Designing a minibinder for a cyanobacterial protein

The binder covers a target surface formed by two exposed strand edges and neighbouring hydrophobic helix faces. The target is a Cyanophyceae protein containing a type I restriction enzyme R protein N-terminal domain.

Target sequence: MTRPPILQPGTSYTFSKYFELTYAPADILAEFDFKYERKRLDLPRYVDKVNCLEFLTGYLQRNLTYVNPISETARREVLIAPTLLEICAETHAQLNIEYPVNVNEKLKGTFDYYINSDVGMLVVEAKQSDLGRGFTQLAVELIALDQWIESATPILYGAVTTG

Starting 70-residue binder: MDEFEFVILFKNKNGKTIKQLPGFKLSDLIDFLKIIFTYEPEGVADDDIKELTYKNKDGDEVTITITDDN

Modelled complex:
């Protein structure tokens, strides 16, 4: 081992701390034995119309007449949470807000949103800006979720957004 | 606005990978979330994920493709 570790032994790291680190995402993820890839995902066109998109768009547009959601908290309340709740209503999934997780001293904190159902789960992280740093935090959150639930499934999903 | 990134944690016999998938809008988020909460992946290869196939309620298959960033 010819390089010092990026994460200090005996030091406590919450998920939000990873947002502040300036190391490359690949180097941070390597501390947990994860490889990093940047890929493109091609979604098929959704052939069934989703009436909730029209309702949601109108609802958000009306509300933006009365509020300018500049802060991270305001965007969570005005833009992100209503969007996630509409998706939960459509899919019959459950929304957990500020979901606490404590795996160990380097994998602990809260998820902004955790959505789960019989068939799937998703972590959503909201950031005021800087989706690149938001990615790193969310990736570590998924690493924590993988250990927390002791999942047999090979795939976990996350989304990071500024709203 | 419409800025979303998806992240996939994937494990197979060859190791553990985090995939960063940038460049999405609200409509993409809704479509993706409906797929992952309505259907399970039909198969996960021992290799790296390149295609995810899901069946809808009418029996039609929907395929999501993961490709290189170029």
């Amino acid at each position: 081992m010819t390089r010092p570790p990026i994460l200090q032994p005996g030091t406590s790291y919450t998920f939000s701390k990873y947002f502040e680190l300036t190391y490359a995402p690949a180097d941070i993820l390597a501390e947990f034995d994860f490889k990093y890839e940047r890929k493109r995902l091609d979604l098929p066109r959704y052939v069934d119309k989703v009436n909730c998109l029209e309702f949601l768009t109108g609802y958000l547009q009306r509300n933006l007449t009365y509020v300018n959601p500049i802060s991270e908290t305001a965007r969570r309340e005005v833009l992100i949470a209503p969007t996630l709740l509409e998706i939960c209503a459509e899919t019959h999934a459950q929304l957990n807000i500020e979901y606490p997780v404590n795996v160990n001293e380097k994998l602990k904190g809260t998820f902004d949103y955790y959505i789960n159902s019989d068939v799937g789960m998703l972590v959503v992280e909201a950031k005021q800006s800087d989706l690149g740093r938001g990615f790193t935090q969310l990736a570590v959150e998924l690493i924590a979720l993988d250990q927390w639930i002791e999942s047999a499934t090979p795939i976990l999903y996350g989304a990071v957004t500024t709203g | 606005m419409d800025e979303f990134e998806f992240v996939i944690l994937f494990k197979n016999k060859n190791g553990k990978t985090i995939k960063q998938l940038p460049g999405f809008k609200l409509s993409d988020l809704i479509d993706f979330l409906k797929i992952i909460f309505t259907y399970e992946p039909e198969g996960v290869a021992d290799d790296d994920i390149k295609e995810l196939t899901y069946k809808n309620k009418d029996g039609d298959e929907v395929t999501i493709t993961i490709t290189d960033d170029n």

Every structure here, and every gain, loss or tie, is a computational estimate rather than a measurement. Each candidate edits the binder and is compared with the baseline, the best design so far.

1. Is aspartate in place of Thr67 predicted to strengthen or weaken binding? Prediction: Neither, so the baseline stays. This strand 4 residue keeps its backbone hydrogen bond to target Arg40 and adds a salt bridge to it. However, it sits near the target's negative Asp42, and binder Asp69 loses its own Arg40 bridge, so the effects may cancel.

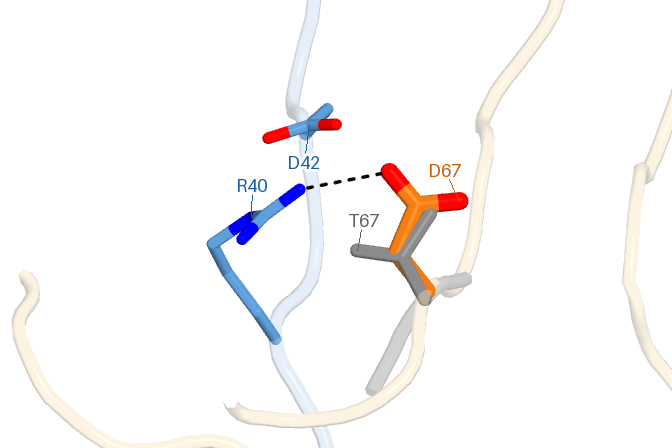
Aspartate in place of Thr67 near Arg40 and Asp42, with the old side chain gray, the new orange and target residues blue. Dashes in these pictures mark polar contacts in a single prediction; the discussion ignores those that don't recur across predictions.

2. With isoleucine in place of Phe24, should we expect improvement? Prediction: No meaningful change. On strand 2, the ring touches target Leu41 and Leu43, while isoleucine reaches only Leu41. A smaller hydrophobic group seems sufficient.

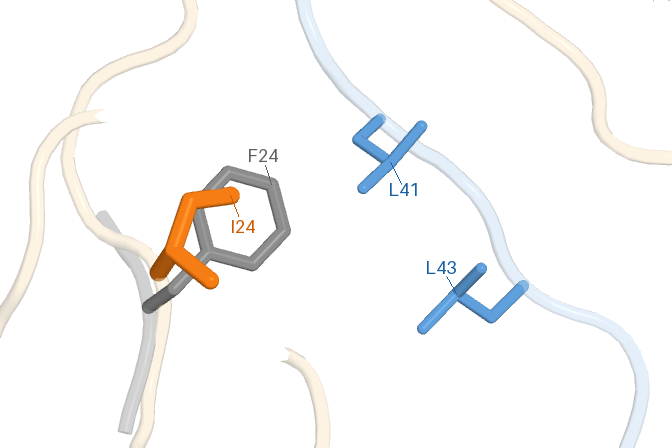
Isoleucine in place of Phe24, with target Leu41 and Leu43.

3. Assume threonine in place of Ile8 and proline in place of Thr17. Does binding drop? Prediction: Yes, sharply. Position 8 on strand 1 still touches target Tyr157, but position 17 on strand 2 loses target Lys35 and Glu37. Proline may distort the paired strand, though threonine's polarity could also contribute.

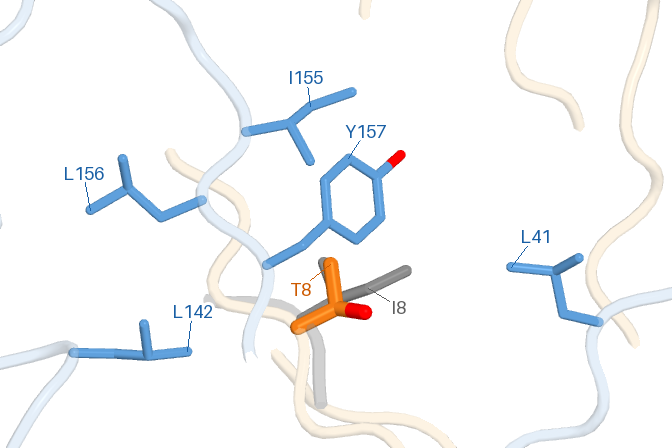
Threonine in place of Ile8, with target Leu156, Tyr157 and neighbours.

4. Do lysine in place of Asp31 and leucine in place of Thr65 weaken or strengthen binding? Prediction: Neither; it holds steady. The helix residue at 31 trades target Tyr46 for Leu43, Val47 and a hydrogen bond to Pro44's backbone. Position 65 keeps its backbone bond to target Asp42, which needs no particular side chain.

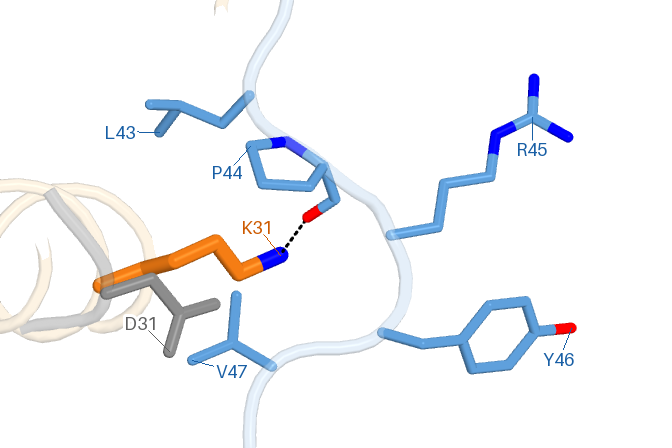
Lysine in place of Asp31, beside target Leu43 through Val47.

5. With phenylalanine in place of Leu21, is the complex more or less stable? Prediction: More stable, making this the baseline. Both side chains lie against target Lys39, Arg40 and Leu41 from strand 2. With those partners unchanged, the broader ring may simply cover their nonpolar portions better.

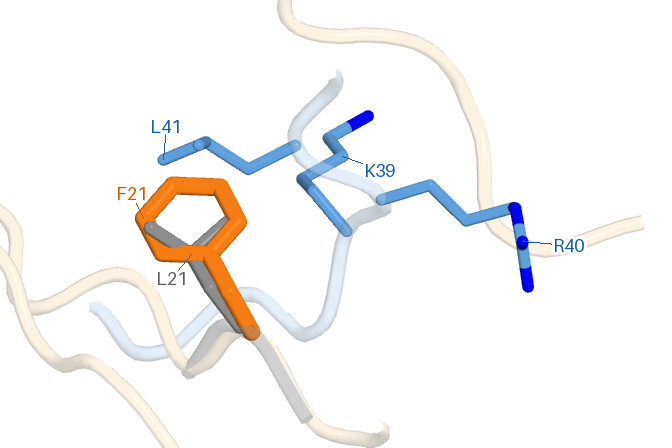
Phenylalanine in place of Leu21, with target Lys39, Arg40 and Leu41.

6. Are tyrosine in place of Phe4 and asparagine in place of Phe6 predicted to strengthen or weaken binding? Prediction: To weaken it greatly. The original strand 1 rings rest on target Thr161 and Ala159, respectively. This candidate has no reliable bound position, so blaming the added polarity is conjecture, and neither edit can be singled out.

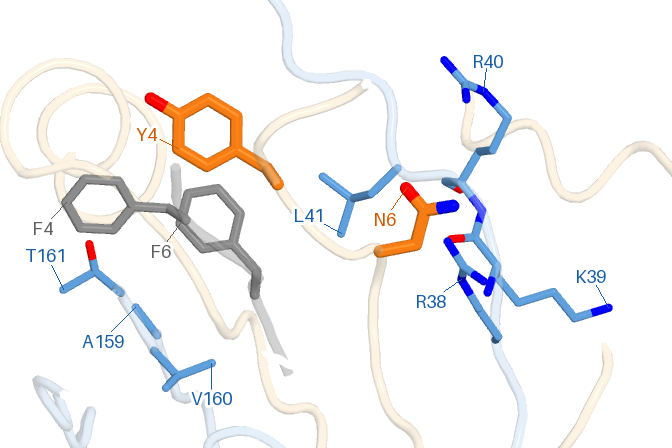
Tyrosine in place of Phe4 and asparagine in place of Phe6, overlaid on the earlier pose near target Ala159 and Thr161.

7. Should phenylalanine in place of Ile64 and leucine in place of Asp69 improve the binder? Prediction: Yes, and both join the baseline. On strand 4, Phe64 keeps target Leu41 and Leu43 and adds Pro44. Near the binder's end, Leu69 lies along target Arg38, Lys39 and Arg40, giving up a salt bridge to Arg38 as binder Glu5 gains one. Extra nonpolar coverage may explain their joint benefit.

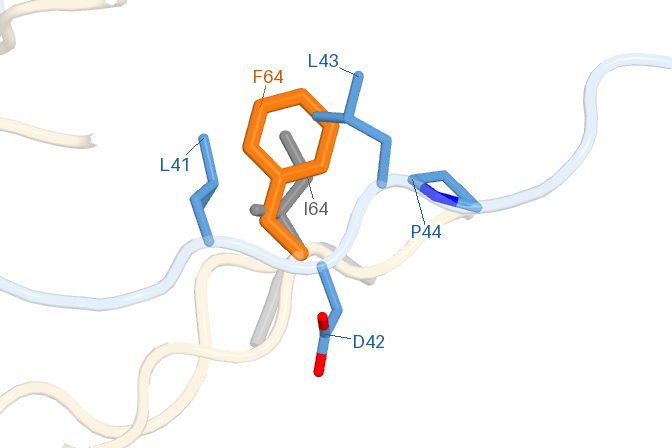
Phenylalanine in place of Ile64, beside target Leu41 through Pro44.

8. Assume arginine in place of Leu9 and isoleucine in place of Phe64. Does binding drop? Prediction: No, it stays level. On strand 1, arginine loses target Leu142 and Ile143 but gains a salt bridge to Asp146 and hydrogen bonds to the Thr153 and Pro154 backbone. Ile64 gives up target Pro44. The polar gains may offset the lost packing.

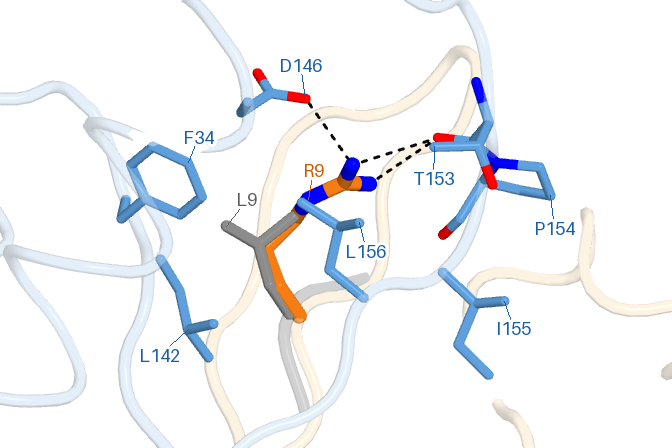
Arginine in place of Leu9, with target Phe34, Leu142, Asp146 and Thr153 through Leu156.

9. Do glutamate in place of Lys16 and glutamate in place of Asp47 weaken or strengthen binding? Prediction: They weaken it severely. Position 16 on strand 2 loses target Asp33, while the previously unengaged loop position 47 forms a salt bridge with target Lys35. Reversing the charge beside Asp33 is a plausible cause, though untested alone.

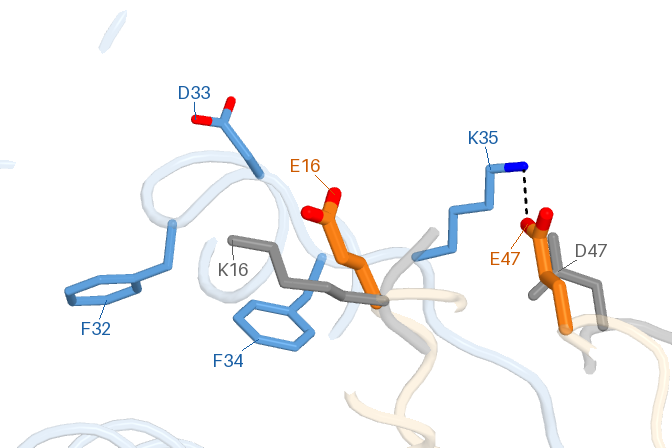
Glutamates in place of Lys16 and Asp47, beside target Phe32 through Lys35.

10. With methionine in place of Phe6 and isoleucine in place of Leu52, is the complex more or less stable? Prediction: Less stable. Methionine retains target Ala159, and position 52 on strand 3 sits more firmly against target Ile155. These contacts do not explain the decline, although binder Phe4 and Ile30 lose packing elsewhere.

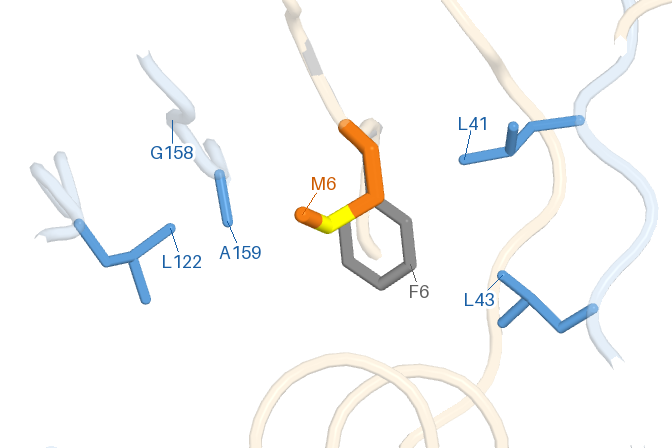
Methionine in place of Phe6, with target Gly158, Ala159 and neighbours.

11. Is leucine in place of Phe37 predicted to strengthen or weaken binding? Prediction: Neither. This helix residue stays in the target pocket lined by Thr91, Ala93, Ile115 and Leu122, losing Gly120 and Met121 but adding a backbone hydrogen bond to Ser117. The pocket apparently accepts either hydrophobic shape.

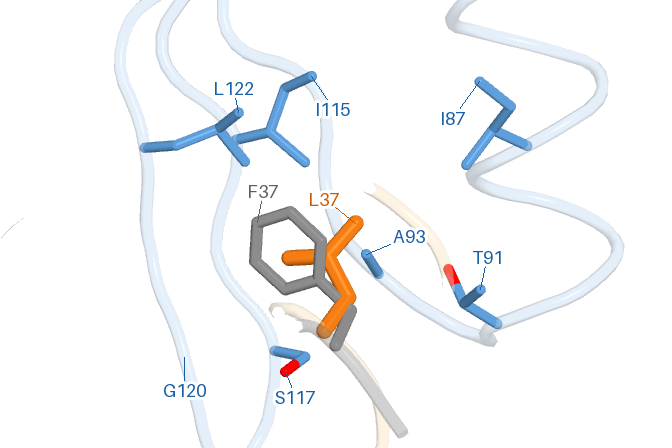
Leucine in place of Phe37, with target Thr91, Ala93, Ile115, Ser117 and Leu122.

12. With tyrosine in place of Leu33 and methionine in place of Val62, should we expect improvement? Prediction: No appreciable change. From the helix, tyrosine trades target Leu122 for Thr91 and Ile115, hydrogen bonding to Thr91 and the Ile87 backbone. On strand 4, methionine adds target Tyr46 to Pro44. The cost of burying a hydroxyl may offset these gains.

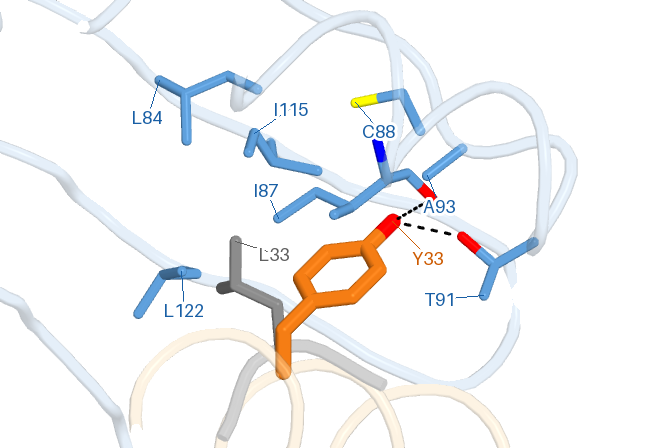
Tyrosine in place of Leu33, with target Ile87, Thr91, Ile115 and Leu122.

13. Assume glutamine in place of Phe21 and glutamate in place of Lys34. Does binding drop? Prediction: Yes, steeply. Glutamine loses target Lys39, though it hydrogen bonds to the Arg40 and Leu41 backbone. On the helix, position 34 swaps its salt bridge with target Glu90 for one with Lys49, leaving like charges close at Glu90. Repulsion and the missing ring could both matter.

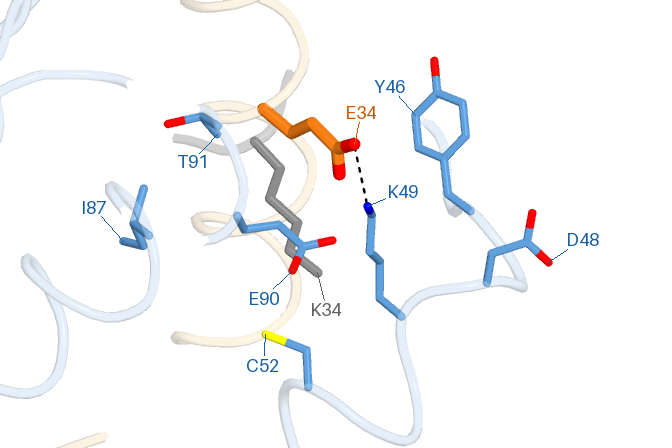
Glutamate in place of Lys34, with target Tyr46, Lys49, Glu90 and Thr91.

14. Do alanine in place of Val7 and glutamine in place of Asp47 weaken or strengthen binding? Prediction: Neither. Alanine loses target Leu138 and Leu142 but keeps Phe135 and the strand 1 backbone bond to Gly158, which may suffice. Neither residue at 47 makes lasting target contact.

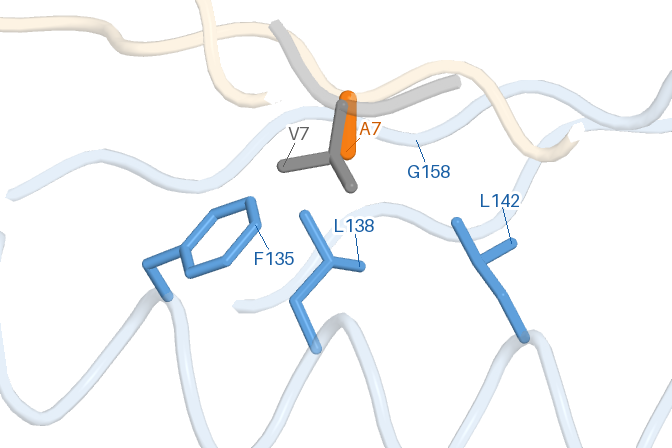
Alanine in place of Val7, with target Phe135, Leu138, Leu142 and Gly158.

15. With isoleucine in place of Val44, is the complex more or less stable? Prediction: About equally stable. This loop residue leaves target Pro154 and only grazes Ile155, suggesting a peripheral role.

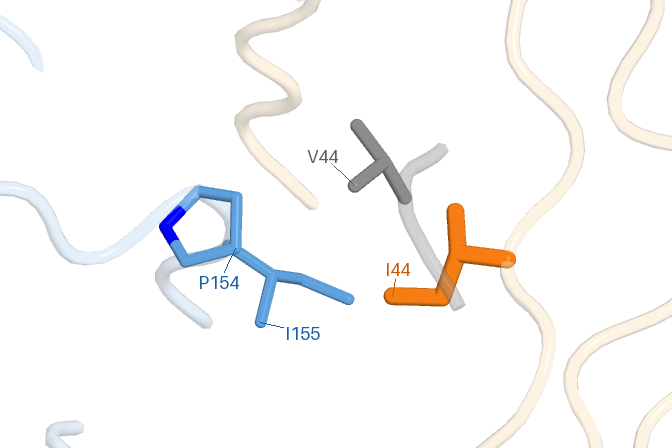
Isoleucine in place of Val44, with target Pro154 and Ile155.

16. Is leucine in place of Phe6 predicted to strengthen or weaken binding? Prediction: Neither. Leucine gives up target Ala159 and just brushes Leu41 and Gly158, while binder Leu29 picks up Ala159. The ring itself therefore seems dispensable.

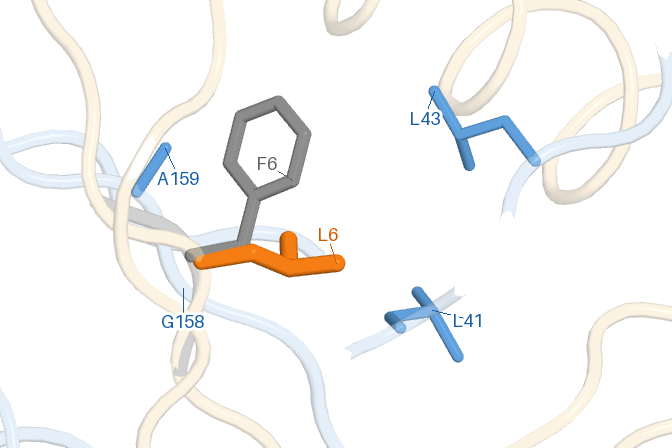
Leucine in place of Phe6, with target Leu41, Leu43, Gly158 and Ala159.

The best design is candidate 7, carrying Phe21, Phe64 and Leu69. It is predicted to bind far better than the start, with a confidently modelled interface.

Final binder: MDEFEFVILFKNKNGKTIKQFPGFKLSDLIDFLKIIFTYEPEGVADDDIKELTYKNKDGDEVTFTITDLN

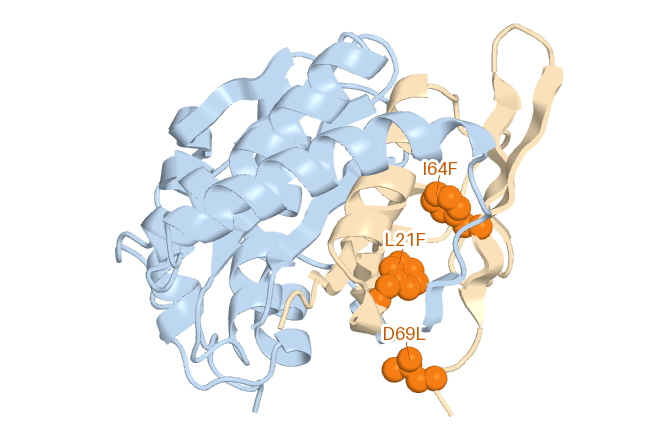
The final complex, with the target pale blue, the binder pale orange and changed side chains as orange spheres.

The predictions favor keeping backbone pairing between binder strand 1 and target Pro154 to Val160, strand 2 and target Lys35 to Lys39, and strand 4 and target Arg40 and Asp42. Over target Arg38 to Pro44, they favor nonpolar bulk: phenylalanine at binder position 21, and phenylalanine at 64 together with leucine at 69. Hydrophobic residues at 4, 6, 8, 18, 24 and 37 complete the packing, with leucine acceptable at 6 and 37. Lysines at 11, 16 and 34 suit target Asp146, Asp33 and Glu90, respectively.

The predictions discourage proline at 17, glutamate at 16 or 34, more polar residues at 4, 6, 8 or 21, and methionine at 6 with isoleucine at 52. Each warning comes from paired edits, so individual blame remains uncertain.